Designing a minibinder for a YozE SAM-like domain-containing protein

The target is a YozE SAM-like domain-containing protein from Bacillota.

Target sequence, possibly one domain of the protein: MAKISFRNWIVKFESVDLPIGDLAKDIKTDSRFPKENDKEIIRRYLRNRRACKDAIETFENAWDYYLKSR

Starting binder sequence: MERARRRVDAIIRLRYDPERDEIEVDIDVDGREFRFRSSDDDAFSDLMAILALFLREENYSFSGSFEDVRRALAEEFEDSDEGEVRVPLEA

A model of the two together, with the target as the first chain:
């Protein structure tokens, strides 16, 4: 079954008033966000741009549910 | 002394928007409202993801069956372009 990318999946939730929504807004407006649909590439990108600890944790949780929603 | 466990209902609403051909998903928990739009095919899985993230973030638990929730919503949704279900949660 074809799988939506993490980036396209998470931006659907930009208006949700939870940490995932804040992350989604940041990702939607980030023209340099990795094109690769790869957890470690994205995590390294977030660390390199100095995303705060809460943003990294939100990414980890969102990635878990993104995988489960396939 | 531990606080007594809190019980709240999540009110989940789905509404078909024919102008956009999208499903609007609304989750209301204790006055907090979470809304997003999804496709017909993805609406339930997206709902489950957002609800699960909420449960995790706020330390709520759900002892019932997500499949029963899906079936209840699907039945109401087929009778109209809207569906609503009440999901009991515990903190």
């Amino acid at each position: 079954m074809a799988k939506i990318s993490f980036r396209n999946w998470i931006v659907k939730f930009e208006s949700v008033d939870l940490p995932i929504g804040d992350l989604a807004k940041d990702i939607k407006t980030d023209s340099r966000f990795p094109k690769e649909n790869d957890k470690e590439i994205i995590r390294r990108y977030l660390r390199n741009r100095r995303a705060c600890k809460d943003a990294i944790e939100t990414f980890e949780n969102a990635w878990d549910y993104y995988l489960k929603s396939r | 002394m531990e606080r007594a466990r809190r019980r709240v209902d999540a009110i989940i609403r789905l509404r078909y928007d024919p102008e956009r051909d999208e499903i609007e998903v609304d989750i209301d928990v204790d006055g907090r409202e979470f809304r997003f739009r999804s496709s017909d095919d993805d609406a339930f899985s997206d709902l489950m993801a957002i609800l699960a993230l909420f449960l995790r973030e706020e330390n709520y638990s759900f002892s019932g069956s997500f499949e029963d929730v899906r079936r209840a919503l699907a039945e109401e949704f087929e009778d109209s372009d809207e569906g609503e279900v009440r999901v009991p949660l515990e903190a």

Every structure and outcome here is a computed prediction, and none comes from an experiment.

The first candidate changes the binder from S to Y at position 45, R to K at 56, E to R at 57 and N to G at 59. With these replacements, the predicted interaction is essentially undisturbed. Along the binder's helix, Y45 settles against target S69, K56 gives up a hydrogen bond to target N61, and R57 still meets target P19 despite its reversed charge. Loop position 59 has no lasting contact either way. The starting design remains the incumbent, the best design so far.

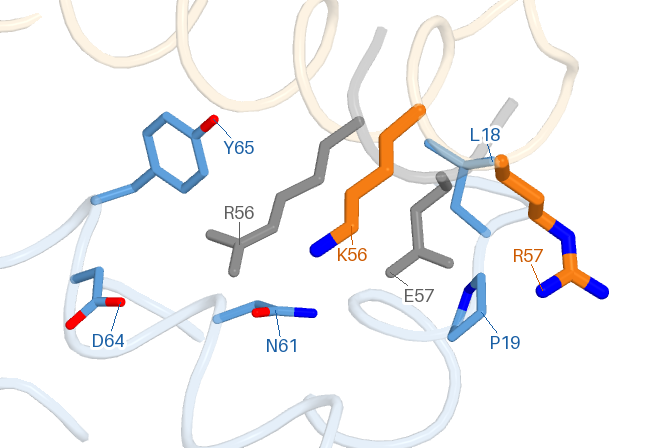
Binder replacements E to R at position 57 and R to K at 56, with old side chains gray, new ones orange, and target residues including P19 and N61 blue. Throughout, dashed lines are the polar contacts of just the one model drawn; the text goes by what most predictions agree on, which may be fewer bonds.

Next come F to Y at position 36, D to F at 46, I to W at 50 and R to Y at 56. This variant is predicted to bind far worse, and it cannot be placed reliably on the target. In the incumbent, binder F36, D46 and I50 all meet target F13, and D46 forms a salt bridge with target K12. Crowding that cluster while removing its charge is a plausible cause.

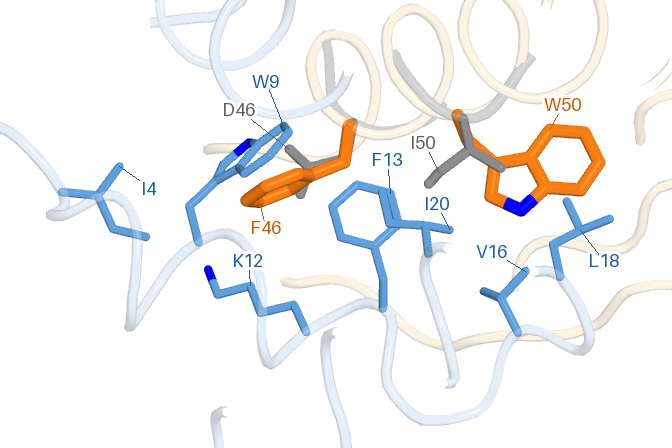
Binder D to F at position 46 and I to W at 50, with target K12, F13 and I20.

As a variant of the incumbent, D to E at position 46 is a weaker predicted binder. From the binder's helix, E46 keeps the salt bridge to target K12 and the contact with target F13, so no lost interaction explains the decline. Glutamate is one methylene longer than aspartate, which suggests that length matters here as well as charge.

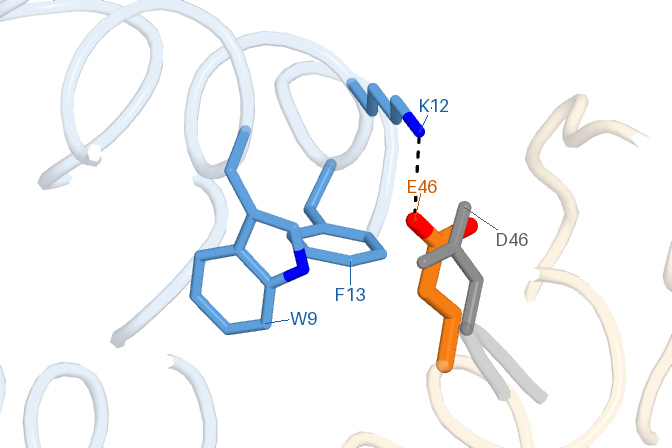
Binder D to E at position 46, with target W9, K12 and F13.

When F to S at position 34, F to M at 36, I to F at 50 and A to G at 52 are applied, binding is expected to weaken. On the binder's third strand, F34 covers the target loop at V16, D17 and L18, whereas S34 only grazes it. Binder M36 and F50 both reach target F13 and V16, and the G52 backbone hydrogen-bonds to target Y65, but binder D46 loses its contact with F13. Uncovering the loop may be part of the cost.

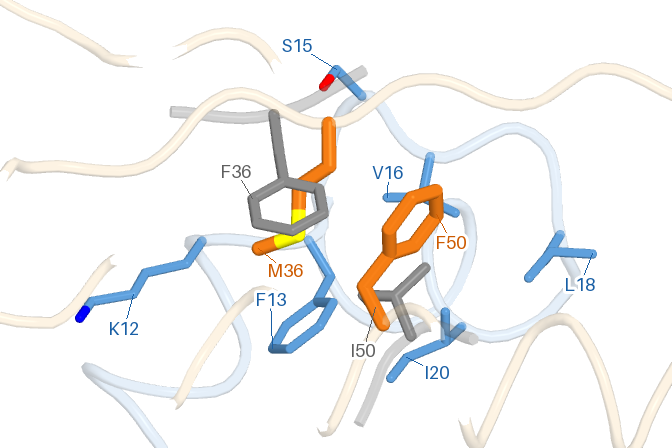
Binder F to M at position 36 and I to F at 50, with target K12, F13 and V16.

With R to Y at position 56, the modelled interaction holds about steady. The binder's arginine hydrogen-bonds to target N61, and the tyrosine bonds to the target's E57 instead, while binder A49 gains contact with target Y65. Exchanging one polar partner for another appears to be an even trade, and the incumbent stays.

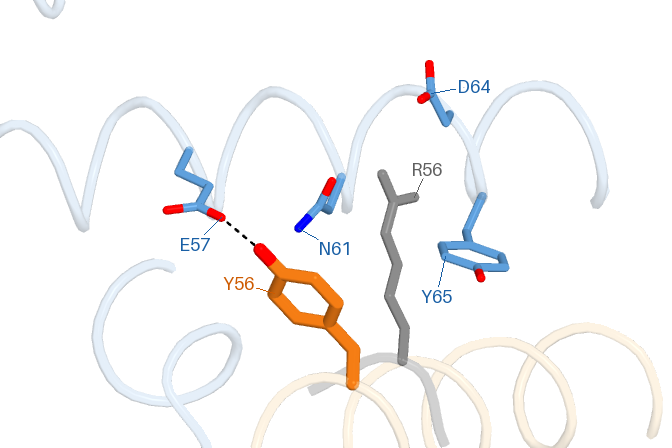
Binder R to Y at position 56, with the target's E57, N61 and Y65.

The variant with F to R at position 34 and S to F at 38 is predicted to bind far worse. No dependable bound arrangement emerges. Both sites lie on the binder's third strand, where S38 only brushes target K12 but F34 covers target V16 and L18. A charged arginine probably suits those hydrophobic side chains poorly, though the added bulk at 38 could also contribute.

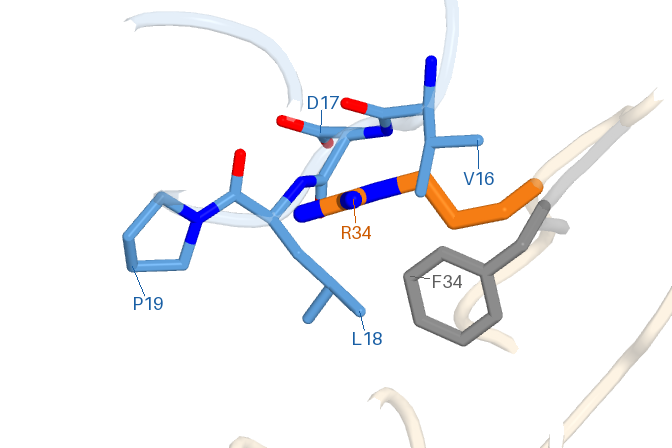
Binder F to R at position 34, laid onto the earlier design's pose, with target V16, D17 and L18.

As a variant of the incumbent, S to H at position 45 with A to K at 49 is a weaker binder in the prediction. Both original helix residues make only glancing contact. Binder H45 now rests against target R70, and K49 against target W9 and Y65. More contact need not help: the lysine may pay for shedding water from its charge beside two aromatic rings.

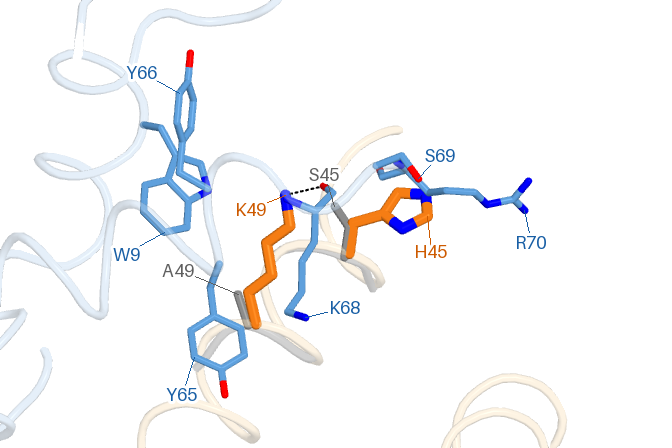
Binder A to K at position 49 and S to H at 45, with target W9, Y65 and R70.

When A to V at position 49 and E to K at 57 are applied, predicted binding persists about unchanged. Binder V49 fits against target W9 and Y65, and the contact from position 57 shifts from target P19 to L18. Elsewhere, binder I50 gains target V16 while binder L53 loses target N61. Gains and losses may cancel, and neither replacement is kept.

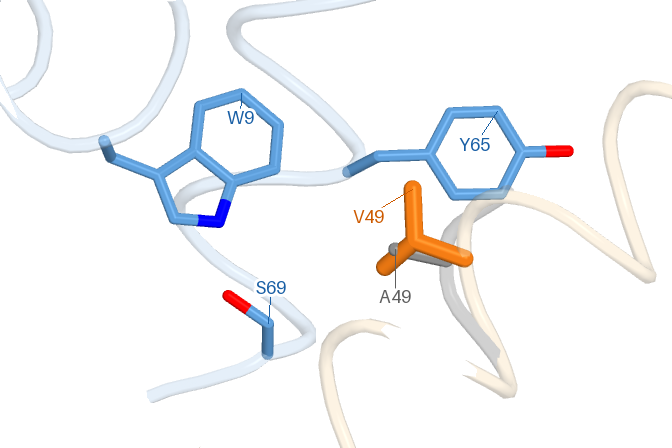
Binder A to V at position 49, with target W9, Y65 and S69.

Due to R to N at position 32, R to P at 35, D to E at 46 and R to Y at 56, the predicted interaction is severely undermined. There is no trustworthy complex to inspect. The binder's original R32 and R35 only skim the target loop, but proline lacks a backbone amide hydrogen and could disrupt the strand carrying F34 and F36. The glutamate at 46 is also unfavorable on its own.

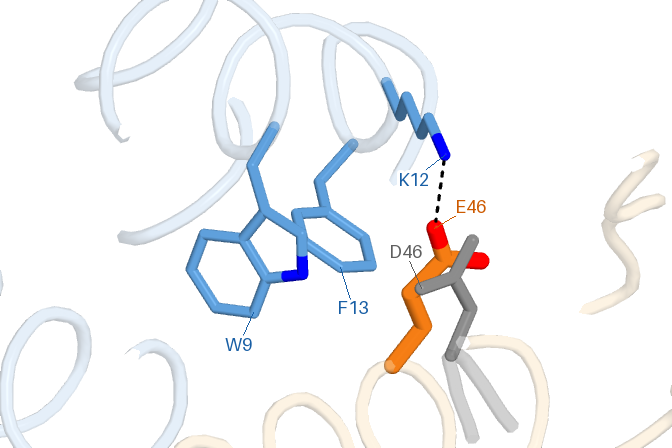
Binder D to E at position 46, shown beside target W9, K12 and F13.

For the variant with D to T at position 46, the prediction is far worse binding. This single replacement leaves the binder without a reliable placement. Threonine has no charge to pair with target K12, and its branched side chain is less comfortable in a helix. Taken with the glutamate result, this suggests that the site needs both the charge and the short reach of aspartate.

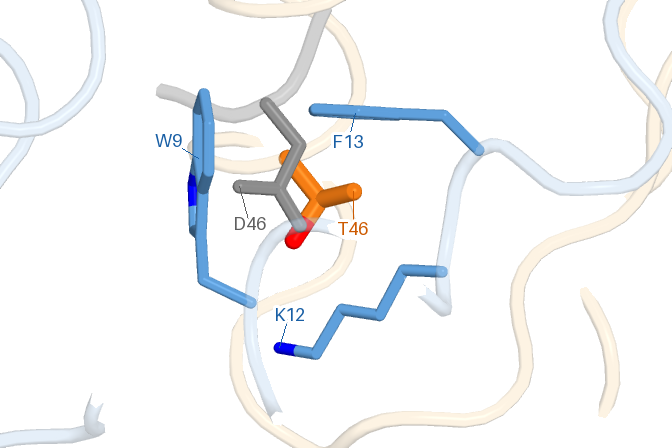
Binder D to T at position 46, with target W9, K12 and F13.

As a variant of the incumbent, F to Y at position 34 is a stronger predicted binder. Binder Y34 lies across target V16, D17 and L18 just as phenylalanine does, so the contacts alone do not explain the gain. Keeping the ring while adding a hydroxyl may suit a loop that mixes hydrophobic and polar groups. This candidate becomes the incumbent.

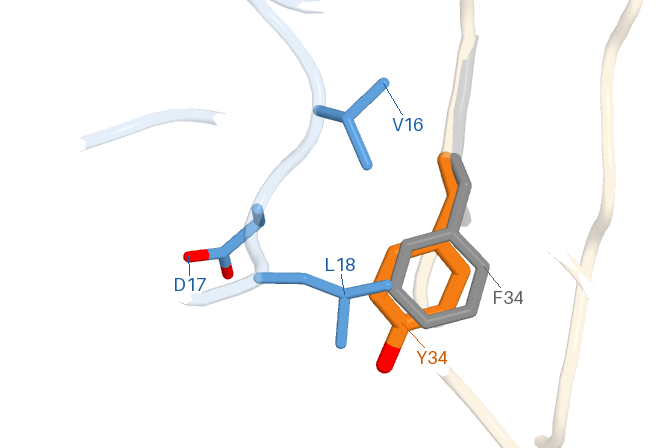
Binder F to Y at position 34, with target V16, D17 and L18.

When F to W at position 36 and M to Q at 48 are applied, binding is expected to strengthen. Binder W36 keeps target F13 and V16 as partners and offers them a broader ring. Binder S45 gains a hydrogen bond to the backbone of target S69, and binder E57 reaches target L18. Helix position 48 makes no sustained contact before or after, so tryptophan is the likelier contributor, although neither is tested alone. Both replacements join Y34 in the new incumbent.

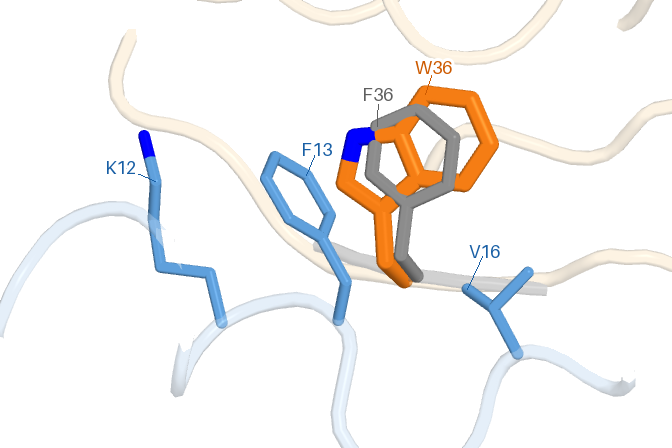
Binder F to W at position 36, with target K12, F13 and V16.

Due to Y to M at position 34, A to G at 52, L to Q at 53 and R to F at 56, the computed interaction is undermined. Binder M34 loses target D17, G52 scarcely reaches target Y65, and F56 has no stable partner. Binder Q53 meets target L18 and hydrogen-bonds to the backbone of target I20, but gives up leucine's contacts with target N61 and Y65. Thinner coverage of both the loop and Y65 may explain the decline.

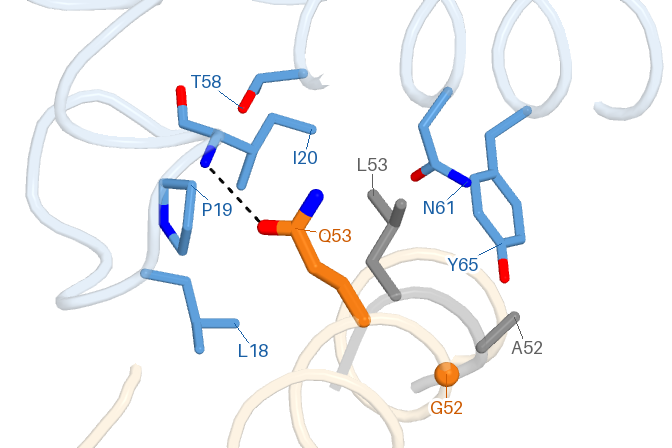
Binder L to Q at position 53 and A to G at 52, with target L18, I20, N61 and Y65.

The variant with R to K at position 56 is predicted to bind about the same. Lysine keeps the positive charge but loses the hydrogen bond to target N61, and the bond from binder S45 to target S69 also disappears. Neither bond seems essential, and the incumbent stands.

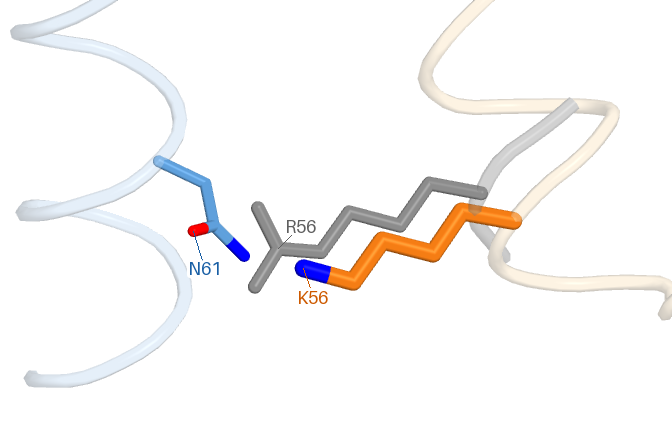
Binder R to K at position 56, with target N61.

As a variant of the incumbent, R to Q at position 56 is modelled as a roughly equal binder. Binder Q56 hydrogen-bonds to target Y65 in place of N61, and binder S45 again loses its bond. With arginine, tyrosine, lysine and glutamine faring alike, this position appears tolerant. The replacement is not carried forward.

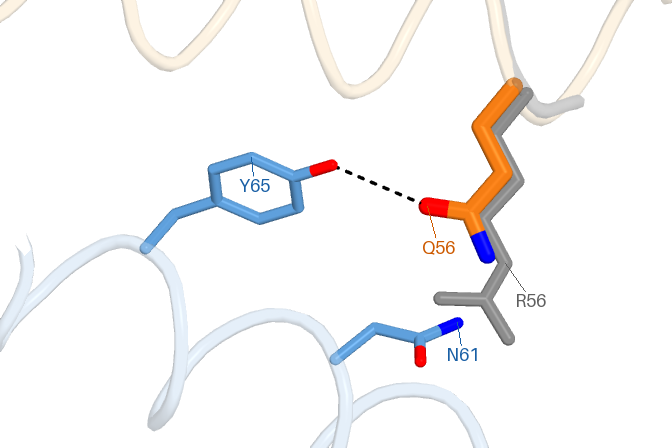
Binder R to Q at position 56, with target N61 and Y65.

When Y to L at position 34, A to S at 49, L to A at 53 and F to W at 54 are applied, predicted binding weakens. Binder L34 and W54 keep their partners in the target loop, and S49 meets target Y65. Binder A53 also touches Y65 but falls short of target I20 and N61, both of which leucine reaches. That lost span is a plausible cause, as is the missing ring at 34.

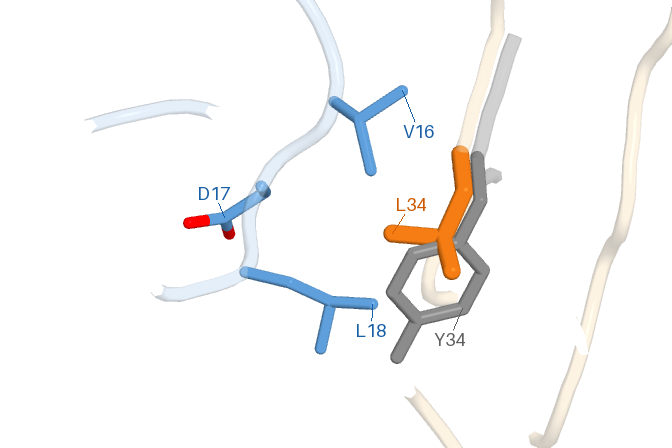
Binder Y to L at position 34, with target V16, D17 and L18.

With D to A at position 42, the predicted interaction is largely undisturbed. This binder loop residue loses its salt bridge to target K12, and binder S45 loses its hydrogen bond. Binder D46 still pairs with K12, which may make a second acid dispensable. The incumbent is unchanged.

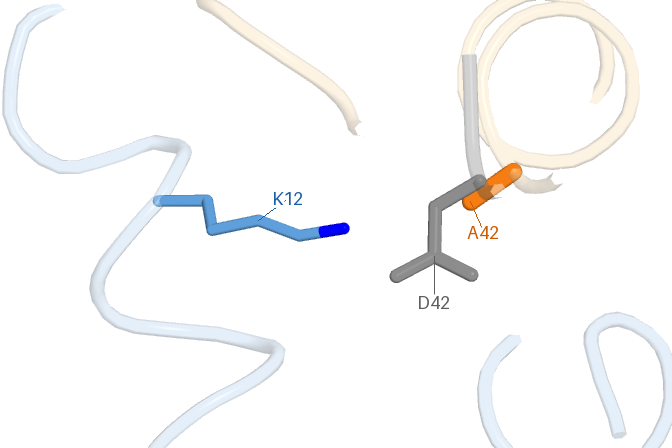
Binder D to A at position 42, with target K12.

The variant with A to G at position 4, D to A at 42, A to F at 52 and R to K at 56 is predicted to bind better. Binder F52 sets an aromatic ring against target Y65, where alanine offers only a methyl group. Binder A42 and K56 lose their polar links to target K12 and N61, and each is neutral alone, while loop position 4 has no lasting target contact. Phenylalanine is therefore the likeliest source of the gain, though no candidate isolates it. All four replacements are kept.

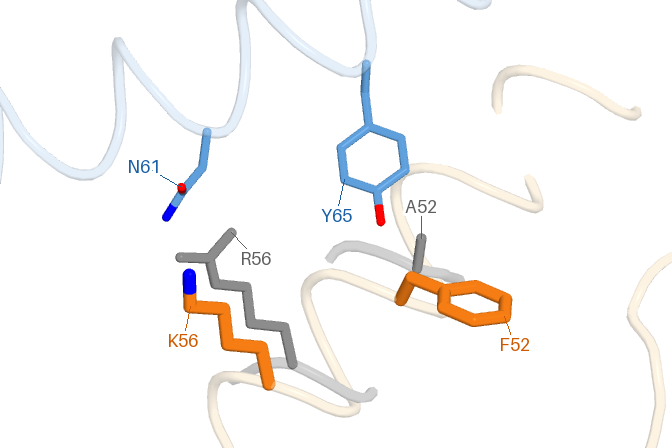
Binder R to K at position 56 and A to F at 52, with target N61 and Y65.

This candidate is the overall best, with a confidently modelled interface and far better predicted binding than the start. It carries G4, Y34, W36, A42, Q48, F52 and K56.

Final binder sequence: MERGRRRVDAIIRLRYDPERDEIEVDIDVDGREYRWRSSDDAAFSDLQAILFLFLKEENYSFSGSFEDVRRALAEEFEDSDEGEVRVPLEA

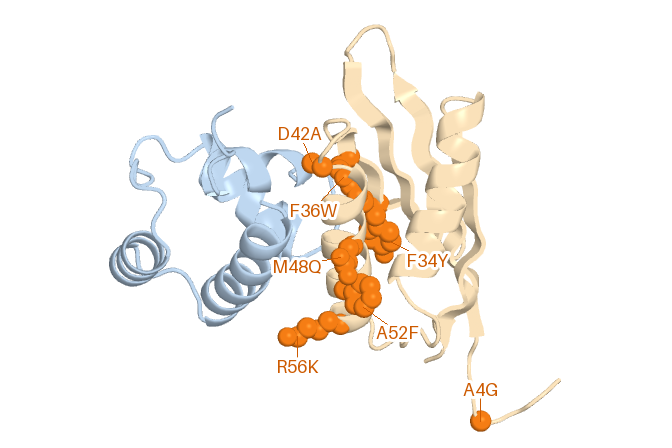
The whole final complex, with the target pale blue, the binder pale orange and the side chains that differ from the start as orange spheres.

The predictions favor a binder that covers this target's hydrophobic surface from a strand and a helix. On the strand they favor aromatic rings: tyrosine at 34 over target V16, D17 and L18, and probably tryptophan at 36 against target F13 and V16. On the helix they favor hydrophobic side chains, with binder I50 on target F13 and I20, L53 spanning target I20 and Y65, F54 on target L18, and probably phenylalanine at 52 against target Y65.

The key polar residue appears to be binder D46, which in the final model pairs with target K12, hydrogen-bonds to target W9 and rests against target F13. By contrast, the acid at binder position 42 is dispensable, and position 56 accepts several side chains. The predictions argue against lengthening or neutralizing D46. Less certainly, because these replacements come in groups, they also disfavor losing the ring at 34, proline in the strand, lysine at 49, bulky aromatics at 50, glycine at 52, and a small or polar residue at 53.